# Fitting a nanobody to the strand and helix of a DUF503 protein

An exposed β-strand poses a double chemical problem: its backbone offers hydrogen bonds with strict geometry, while its side chains mix greasy surfaces with charges that are costly to bury. The site on this DUF503 domain-containing protein, from a Marinimicrobia bacterium, combined such a strand with a polar helix.

Target sequence: MAVGILHLELRLLSPRSLKEKRSILKPLKNYLQKTHGVSVAEVEHQDSWQLTGLEIALVSNDRSFLQTALSQLSRSLENKFPVMLSREQVELR

Starting nanobody: QVQLQESGGGLVQAGGSLRVSCAASGRTSSIYAMAWFRQAPGKEREFLAAMLWSGRTYYGDSVRGRFTISRDYAKNSVDLQLDGLRPEDTAVYYCAAAKWFYRDFLPENYDYWGQGTQVTVSS

Backbone model:
């Protein structure tokens, strides 16, 4: 049994306020949860409208599956939302 | 920790090709990104290419289309194929590895470095 955590920092390309940031993040979080079955929380940059730091978690007894599934999420997000990857890593516990 | 060993450098004529390889050993499970840089005498270290654990790749503008980063599963290495070489490509080529991937490609983001391999391109 393992927990995978994607530590993900994204730059938001369009918002000019925290209200506009929320209008991007809410559907982004729903997409992750609904389509990829992960848990997600914003853990950094809550007061910035230009950046968001996310932690994204998944559990499995297959560590290779965790690494693969989590490593692909940033590209999926860039393809569907007005965001750009700033930095990332995957941690398995 | 992690040790990186480059190989494959050498002397080649302009227009030629080389493949440089980077083998990683030690606690490699923590590595999320590997990259190639180069440094010519009197110049700053220049980003060439990176590969994330997922296989996603990035290239520096000066080498896009000429250099190709890949994983060699038989050798368990990350390689850089250098095609269309020019005298200005002469440099020491460095392998680097990091626990985090950063989109800015700055050398200070990399935790581990190899010793470098010399590539010399004659006219």
């Amino acid at each position: 049994m393992a927990v995978g955590i994607l530590h993900l920092e994204l730059r938001l390309l369009s918002p000019r306020s925290l209200k506009e940031k929320r209008s991007i993040l809410k559907p982004l979080k729903n997409y992750l949860q609904k389509t990829h079955g992960v848990s997600v929380a914003e853990v950094e940059h809550q007061d910035s409208w230009q950046l968001t730091g996310l932690e994204i978690a998944l559990v499995s007894n297959d560590r290779s599956f965790l690494q693969t599934a989590l490593s692909q999420l940033s590209r999926s997000l860039e393809n569907k939302f007005p965001v750009m990857l700033s930095r990332e890593q995957v941690e398995l516990r | 920790q992690v040790q990186l060993q480059e190989s494959g450098g050498g002397l080649v004529q302009a227009g030629g090709s080389l493949r440089v390889s980077c083998a990683a050993s030690g606690r490699t499970s923590s590595i999320y990104a590997m990259a190639w840089f180069r440094q010519a005498p009197g110049k700053e270290r220049e980003f060439l290419a990176a590969m994330l654990w997922s296989g996603r790749t990035y290239y520096g503008d000066s080498v896009r289309g000429r250099f190709t980063i890949s994983r060699d599963y038989a050798k368990n290495s990350v390689d850089l194929q250098l095609d269309g070489l020019r005298p200005e490509d002469t440099a020491v080529y460095y392998c680097a590895a990091a626990k985090w991937f950063y989109r800015d490609f700055l050398p200070e983001n990399y935790d581990y470095w190899g010793q470098g391999t010399q590539v010399t391109v004659s006219s």

All structures and binding effects here were inferred by computation, and none was observed experimentally. Numbering runs sequentially along each chain, with no antibody scheme. Mutated residues belong to the nanobody and their contact partners to the target. Each trial was compared with the working design, the best so far.

## Trial 1: F101N

F101, in CDR3, rested on target L85 and shared a backbone hydrogen bond with E88. Relative to the working design, F101N made the predicted interaction much weaker. No reliable pose emerged, perhaps because a small amide could not cover the leucine.

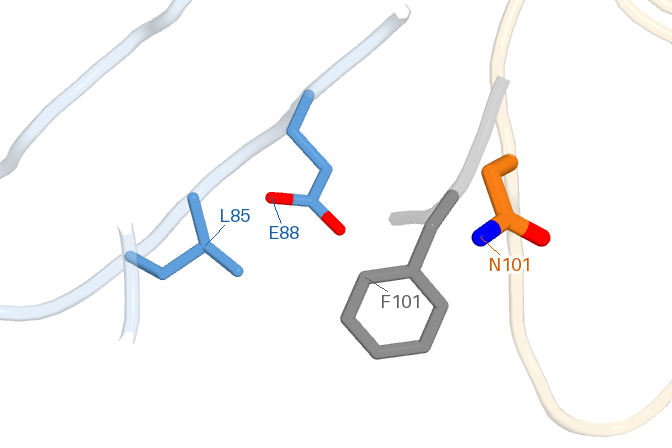
F101N beside target L85 and E88, with the old side chain gray, the new one orange and target residues blue. The close-ups each come from a single predicted structure, whose polar contacts are dashed; the text counts only contacts that most of the models share.

## Trial 2: Y32T and W100Y

Y32, in CDR1, lay along target E88, Q89 and V90, hydrogen-bonding to E88; W100, in CDR3, covered H7 and R87 through Q89. Following these mutations, the target was predicted to be bound far worse. The placement became uncertain, and either smaller side chain could have left a gap.

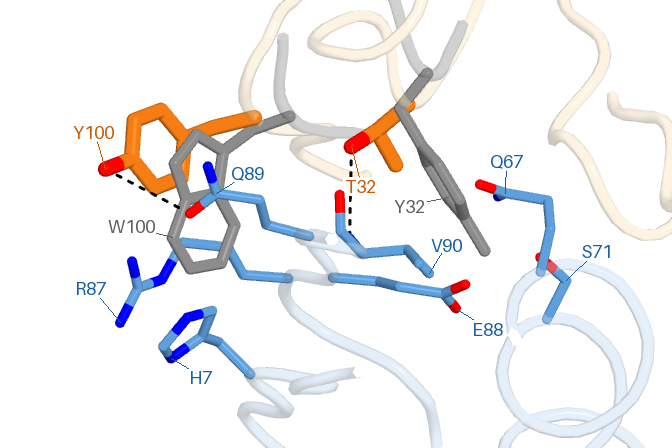
Y32T and W100Y near target H7 and R87 through V90.

## Trial 3: Y32P, S54Q and Y102E

Y32 met the target strand, S54 in CDR2 touched helix residue S71, and Y102 in CDR3 leaned on R87. My read: probably a large loss in predicted affinity. No dependable complex formed in the model. Proline may have distorted CDR1, but it was not tested alone.

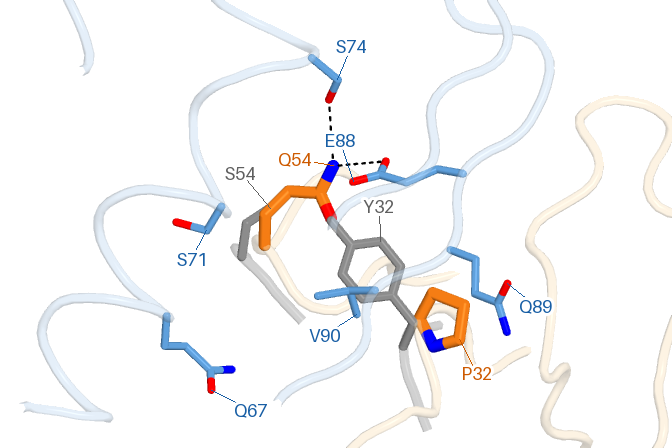
Y32P and S54Q near target S71 and E88 through V90.

## Trial 4: L52R, F101E and Y102V

L52, in CDR2, grazed target E88, while F101 covered L85 and Y102 met R87. Against the working design, the modelled interaction was much weaker, with no settled pose. Burying new charges may have been costly.

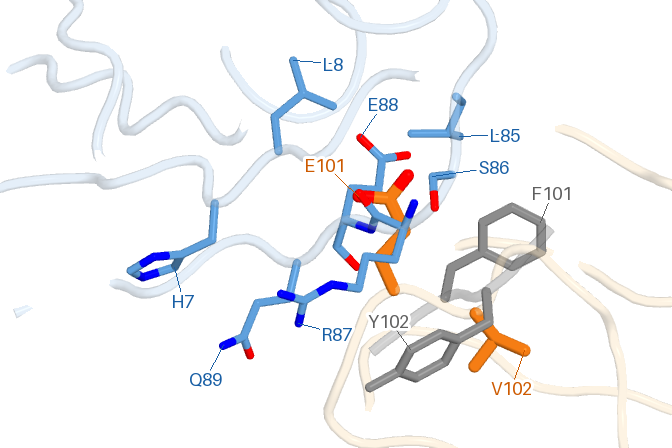
F101E and Y102V, overlaid on the earlier pose, near target L85 through E88.

## Trial 5: L52R and R103T

L52 was peripheral, whereas R103, in CDR3, formed a salt bridge with target E78, touched M84 and bonded backbone to backbone with S86. Afterward, binding was predicted to be far worse. The nanobody could not be placed reliably. Threonine lacks arginine's reach and charge, though L52R may also have contributed.

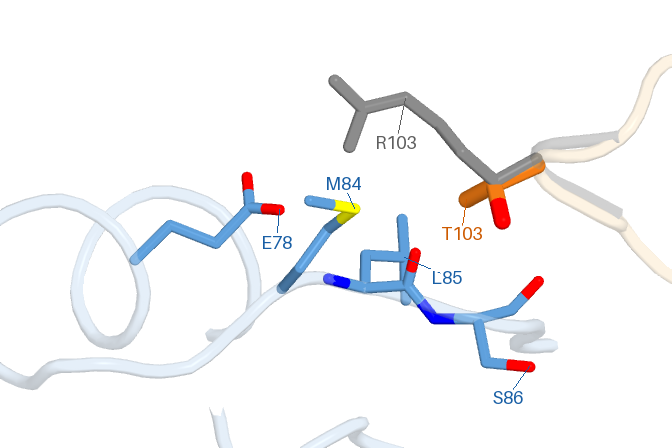
R103T, overlaid on the earlier pose, near target E78 and M84 through S86.

## Trial 6: Y32N and Y102N

Y32 hydrogen-bonded to target E88, and Y102 rested against R87. My read was a probable gain in predicted affinity, and both mutations entered the working design. N32 gave up E88 but hydrogen-bonded to the V90 backbone, N102 hydrogen-bonded to R87, and R103 gained a bond to the L85 backbone. The compact amides may have let the loops settle closer, although their contributions were not separated.

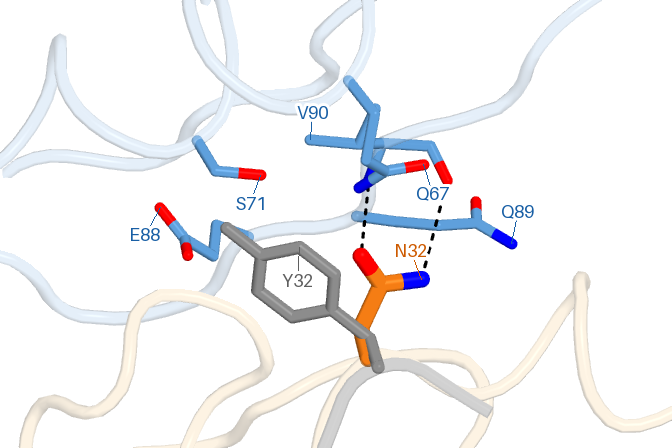
Y32N near target E88, Q89 and V90.

## Trial 7: R56S, K99W and F101Y

R56, in CDR2, paired with target E78 while lying against the like-charged R75. K99, in CDR3, brushed E88 and Q89, and F101 contacted L85 and E88. Relative to the working design, the computed interaction was far weaker. No trustworthy pose remained; a lost salt bridge or added bulk could have been responsible.

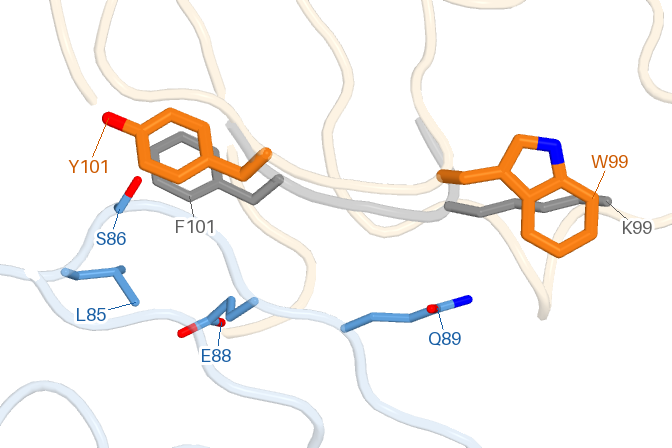
K99W and F101Y near target L85, S86, E88 and Q89.

## Trial 8: W100Y, F101M and R103F

These CDR3 residues together gripped the target strand from M84 to Q89. Following their replacement, the target was expected to be bound much worse. The pose was unresolved, plausibly because two large rings and the charge facing E78 changed at once.

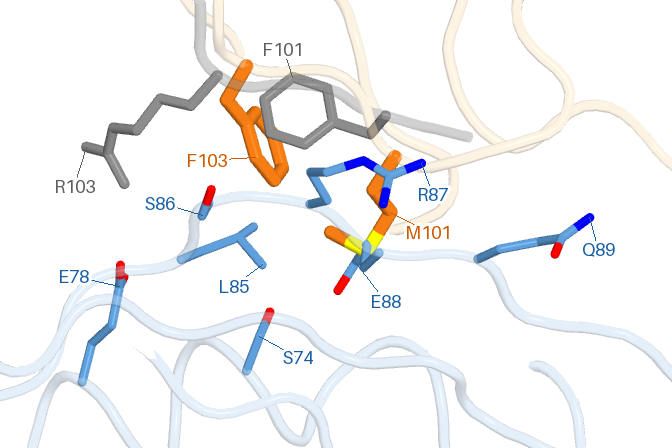
F101M and R103F, overlaid on the earlier pose, near target E78 and L85 through Q89.

## Trial 9: W53L

W53, in CDR2, pressed against target helix residues Q67 and S71. I read this as a likely gain in predicted affinity, and L53 was carried forward. Leucine kept Q67 and reached V90, while the S54 backbone gained a hydrogen bond to Q72. A smaller hydrophobic group apparently fitted better between helix and strand.

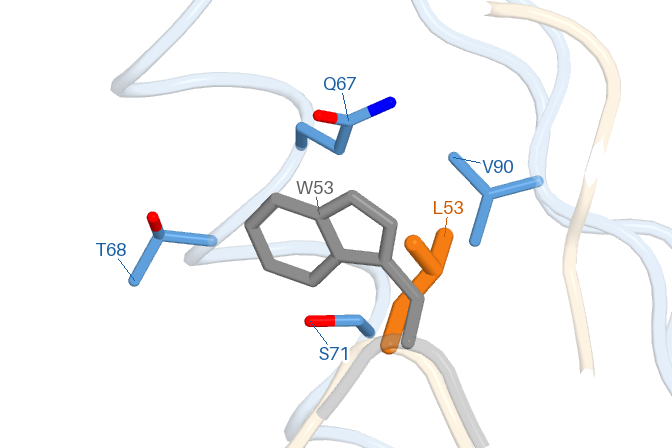
W53L among target Q67, T68, S71 and V90.

## Trial 10: A33N, L53W and L106A

L53 touched target Q67 and V90; A33 in CDR1 and L106 in CDR3 had no lasting target contact. Compared with the working design, the predicted interaction was much weaker. W53 added L70 and S71, but hydrogen bonds from S54 to Q72 and W100 to Q89 disappeared. The restored tryptophan was one suspect, and altered loop support from the other mutations was another.

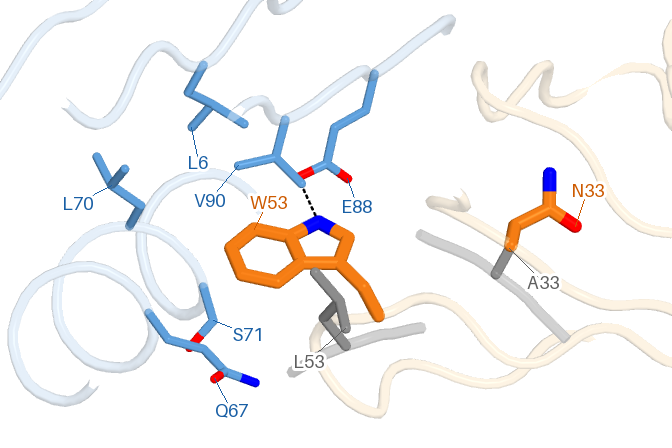
A33N and L53W, with target Q67, L70, S71 and V90.

## Trial 11: F101H

F101 lay against target L85 and E88. Following F101H, binding was predicted to be far worse. Histidine kept those contacts and the backbone bond, though N102 no longer nestled against R87. That modest change hardly explained the loss; the more polar ring probably suited L85 poorly.

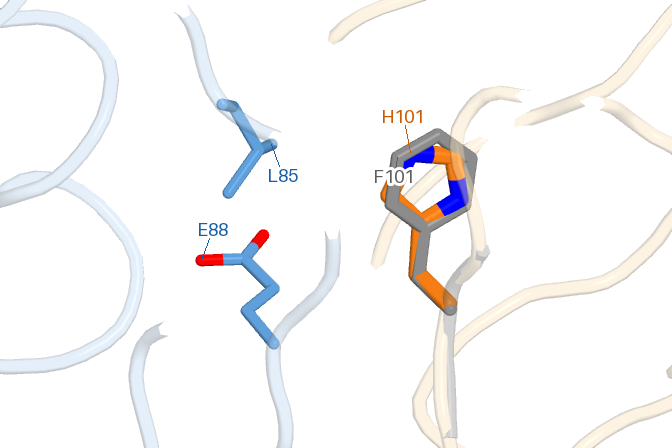
F101H beside target L85 and E88.

## Trial 12: A33V, Y58F and K99L

A33 made no steady contact, Y58 in CDR2 skimmed target L85, and K99 skimmed Q89. My read: probably higher predicted affinity, so all three joined the working design. V33 and F58 made no persistent contact, L99 only brushed E88 and Q89, and S54 lost its Q72 bond. The contacts did not explain the gain, which may have come from packing within the nanobody.

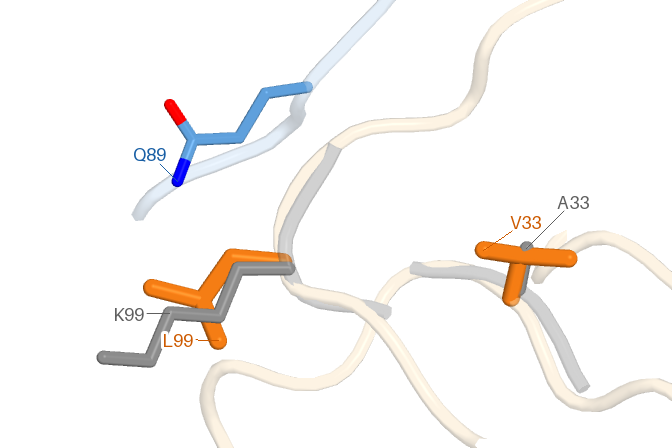
A33V and K99L, with target Q89.

## Trial 13: N32D

N32 touched target Q89 and V90 and hydrogen-bonded to the V90 backbone. Relative to the working design, N32D made the modelled interaction weaker. Aspartate retained the bond but lost the close packing with V90. Its negative charge may have been unwelcome near E88.

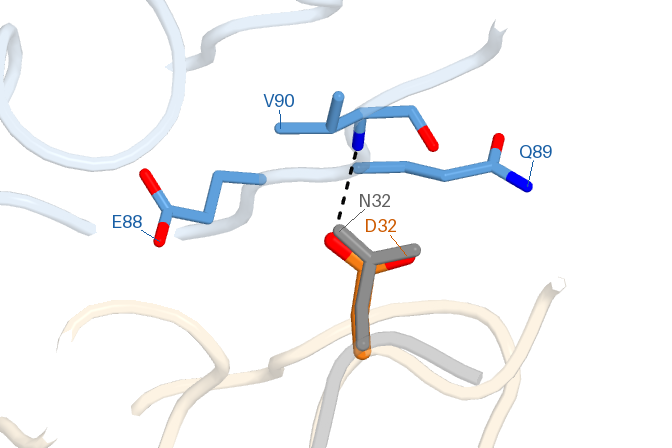
N32D near target E88, Q89 and V90.

## Trial 14: S54Y and F101Y

S54 sat against target S71, and F101 against L85 and E88. With both mutations, the target was predicted to be bound much worse. The tyrosines kept these contacts, but L53 lost V90 and R103 lost its E78 salt bridge. Extra bulk at either position may have shifted the nanobody.

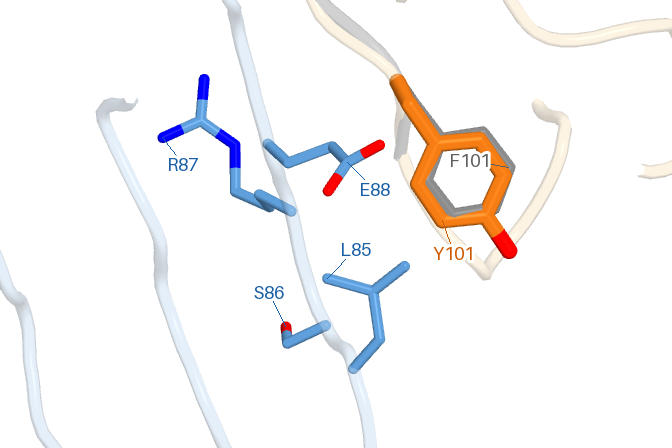
F101Y near target L85 through E88.

## Trial 15: S54Q and R56K

S54 touched target S71, while R56 lay along R75 and paired with E78. My read was a steep fall in predicted affinity. Q54 added Q72 and a bond to the S71 backbone; K56 kept the salt bridge but left R75. Arginine's flat surface may have mattered despite the like charge, or glutamine may have crowded the helix.

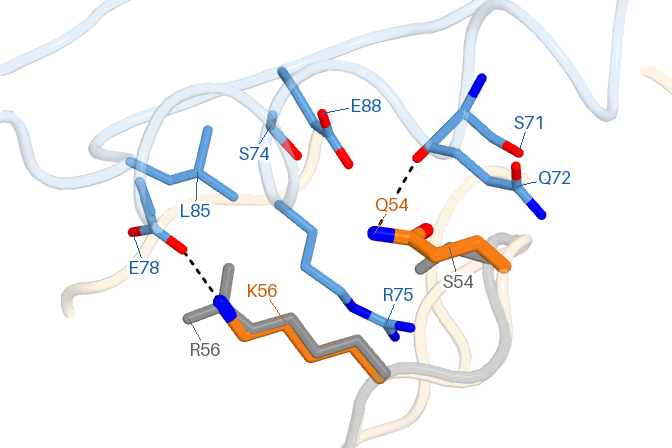
S54Q and R56K near target S71, Q72, R75 and E78.

## Trial 16: L52R, F101K and N102E

L52 grazed target L85 and E88, F101 covered both, and N102 hydrogen-bonded to R87. Against the working design, the computed interaction was far weaker, with no credible pose. The new charges looked complementary to E88 and R87, but may not have repaid the cost of shedding water.

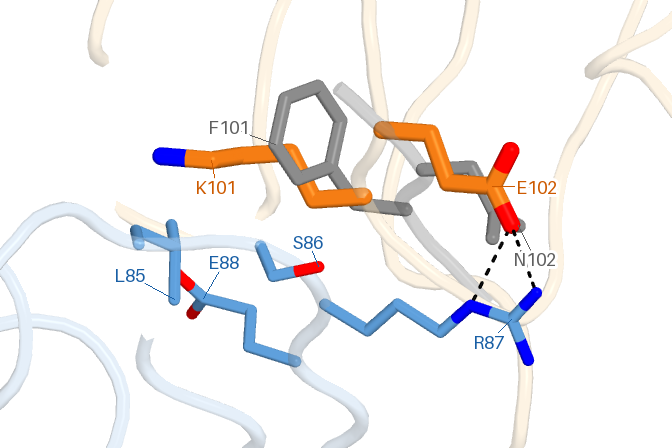
F101K and N102E near target L85 through E88.

## Trial 17: N32M and F101A

N32 bonded to the target's V90 backbone, and F101 shielded L85. Following the mutations, binding was expected to be much worse. The placement was unreliable, possibly because methionine could not supply the amide's bond and alanine left L85 uncovered.

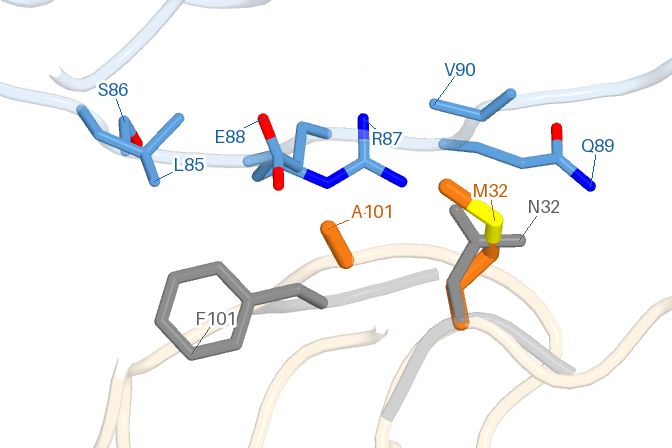
N32M and F101A, overlaid on the earlier pose, near target L85 through V90.

## Trial 18: L53W and F101W

L53 met target Q67 and V90, while F101 met L85 and E88. I read this pair as a major loss in predicted affinity. W53 added L70, S71 and a hydrogen bond to E88, and W101 spread across L85 through R87. These broader contacts did not account for the loss; either ring may have been too large.

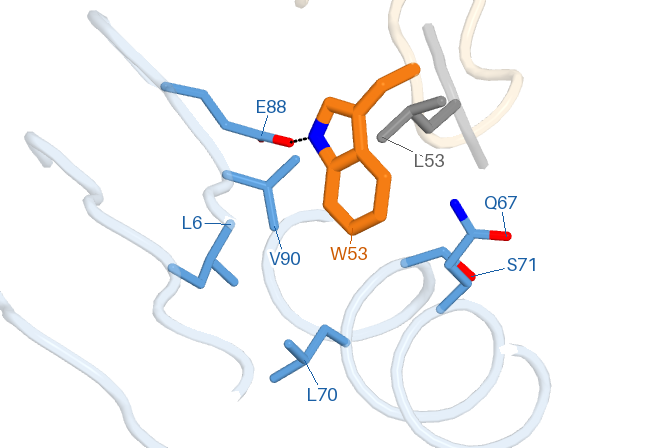
L53W near target Q67, L70, S71, E88 and V90.

## Trial 19: R56N, L99H and W100R

R56 paired with target E78, L99 brushed the strand, and W100 covered H7 and R87 through Q89, hydrogen-bonding to Q89. Relative to the working design, the predicted interaction was much weaker. No pose was convincing. The salt bridge was forfeited, and R100 may have repelled R87.

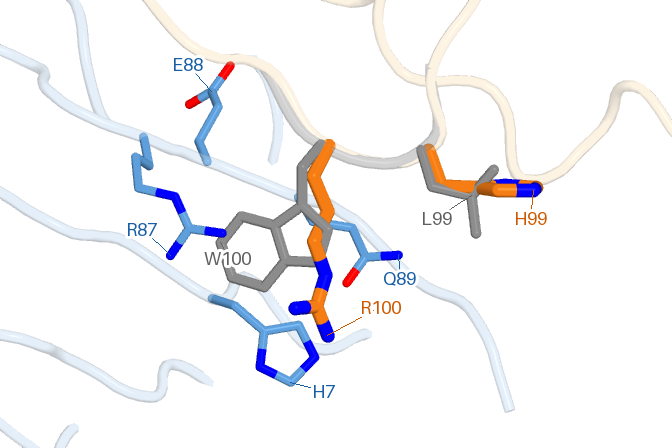
L99H and W100R, overlaid on the earlier pose, near target H7 and R87 through Q89.

## What this target wants

The best design came from trial 12 and carried Y32N, A33V, W53L, Y58F, K99L and Y102N. Its interface was confidently modelled, and its predicted binding was far better than the start's.

Final nanobody: QVQLQESGGGLVQAGGSLRVSCAASGRTSSINVMAWFRQAPGKEREFLAAMLLSGRTFYGDSVRGRFTISRDYAKNSVDLQLDGLRPEDTAVYYCAAALWFNRDFLPENYDYWGQGTQVTVSS

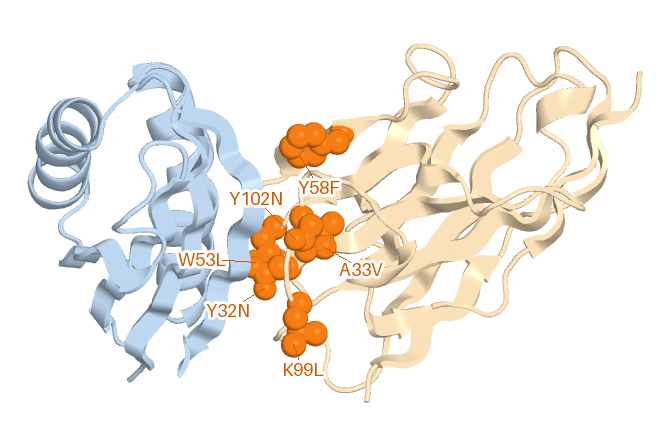
The final complex, with the target pale blue, the nanobody pale orange and side chains that differ from the start as orange spheres.

The predictions favored a CDR3 bonded to the target's strand backbone through F101 and R103. Phenylalanine at 101, over target L85, had the firmest support: both single replacements fared badly, as did every combination that changed it. W100 against H7 and R87 through Q89, and R56 and R103 facing E78, also looked worth keeping, though they were only changed alongside other residues.

Around that core, the predictions favored neutral amides at 32 and 102, bonding to the target's V90 backbone and R87, leucine at 53 between Q67 and V90, and a small serine at 54. V33, F58 and L99 helped as a group. The predictions argued against negative charge at 32, polar residues at 101 and bulk at 53, and against trusting extra contacts as evidence of a better fit.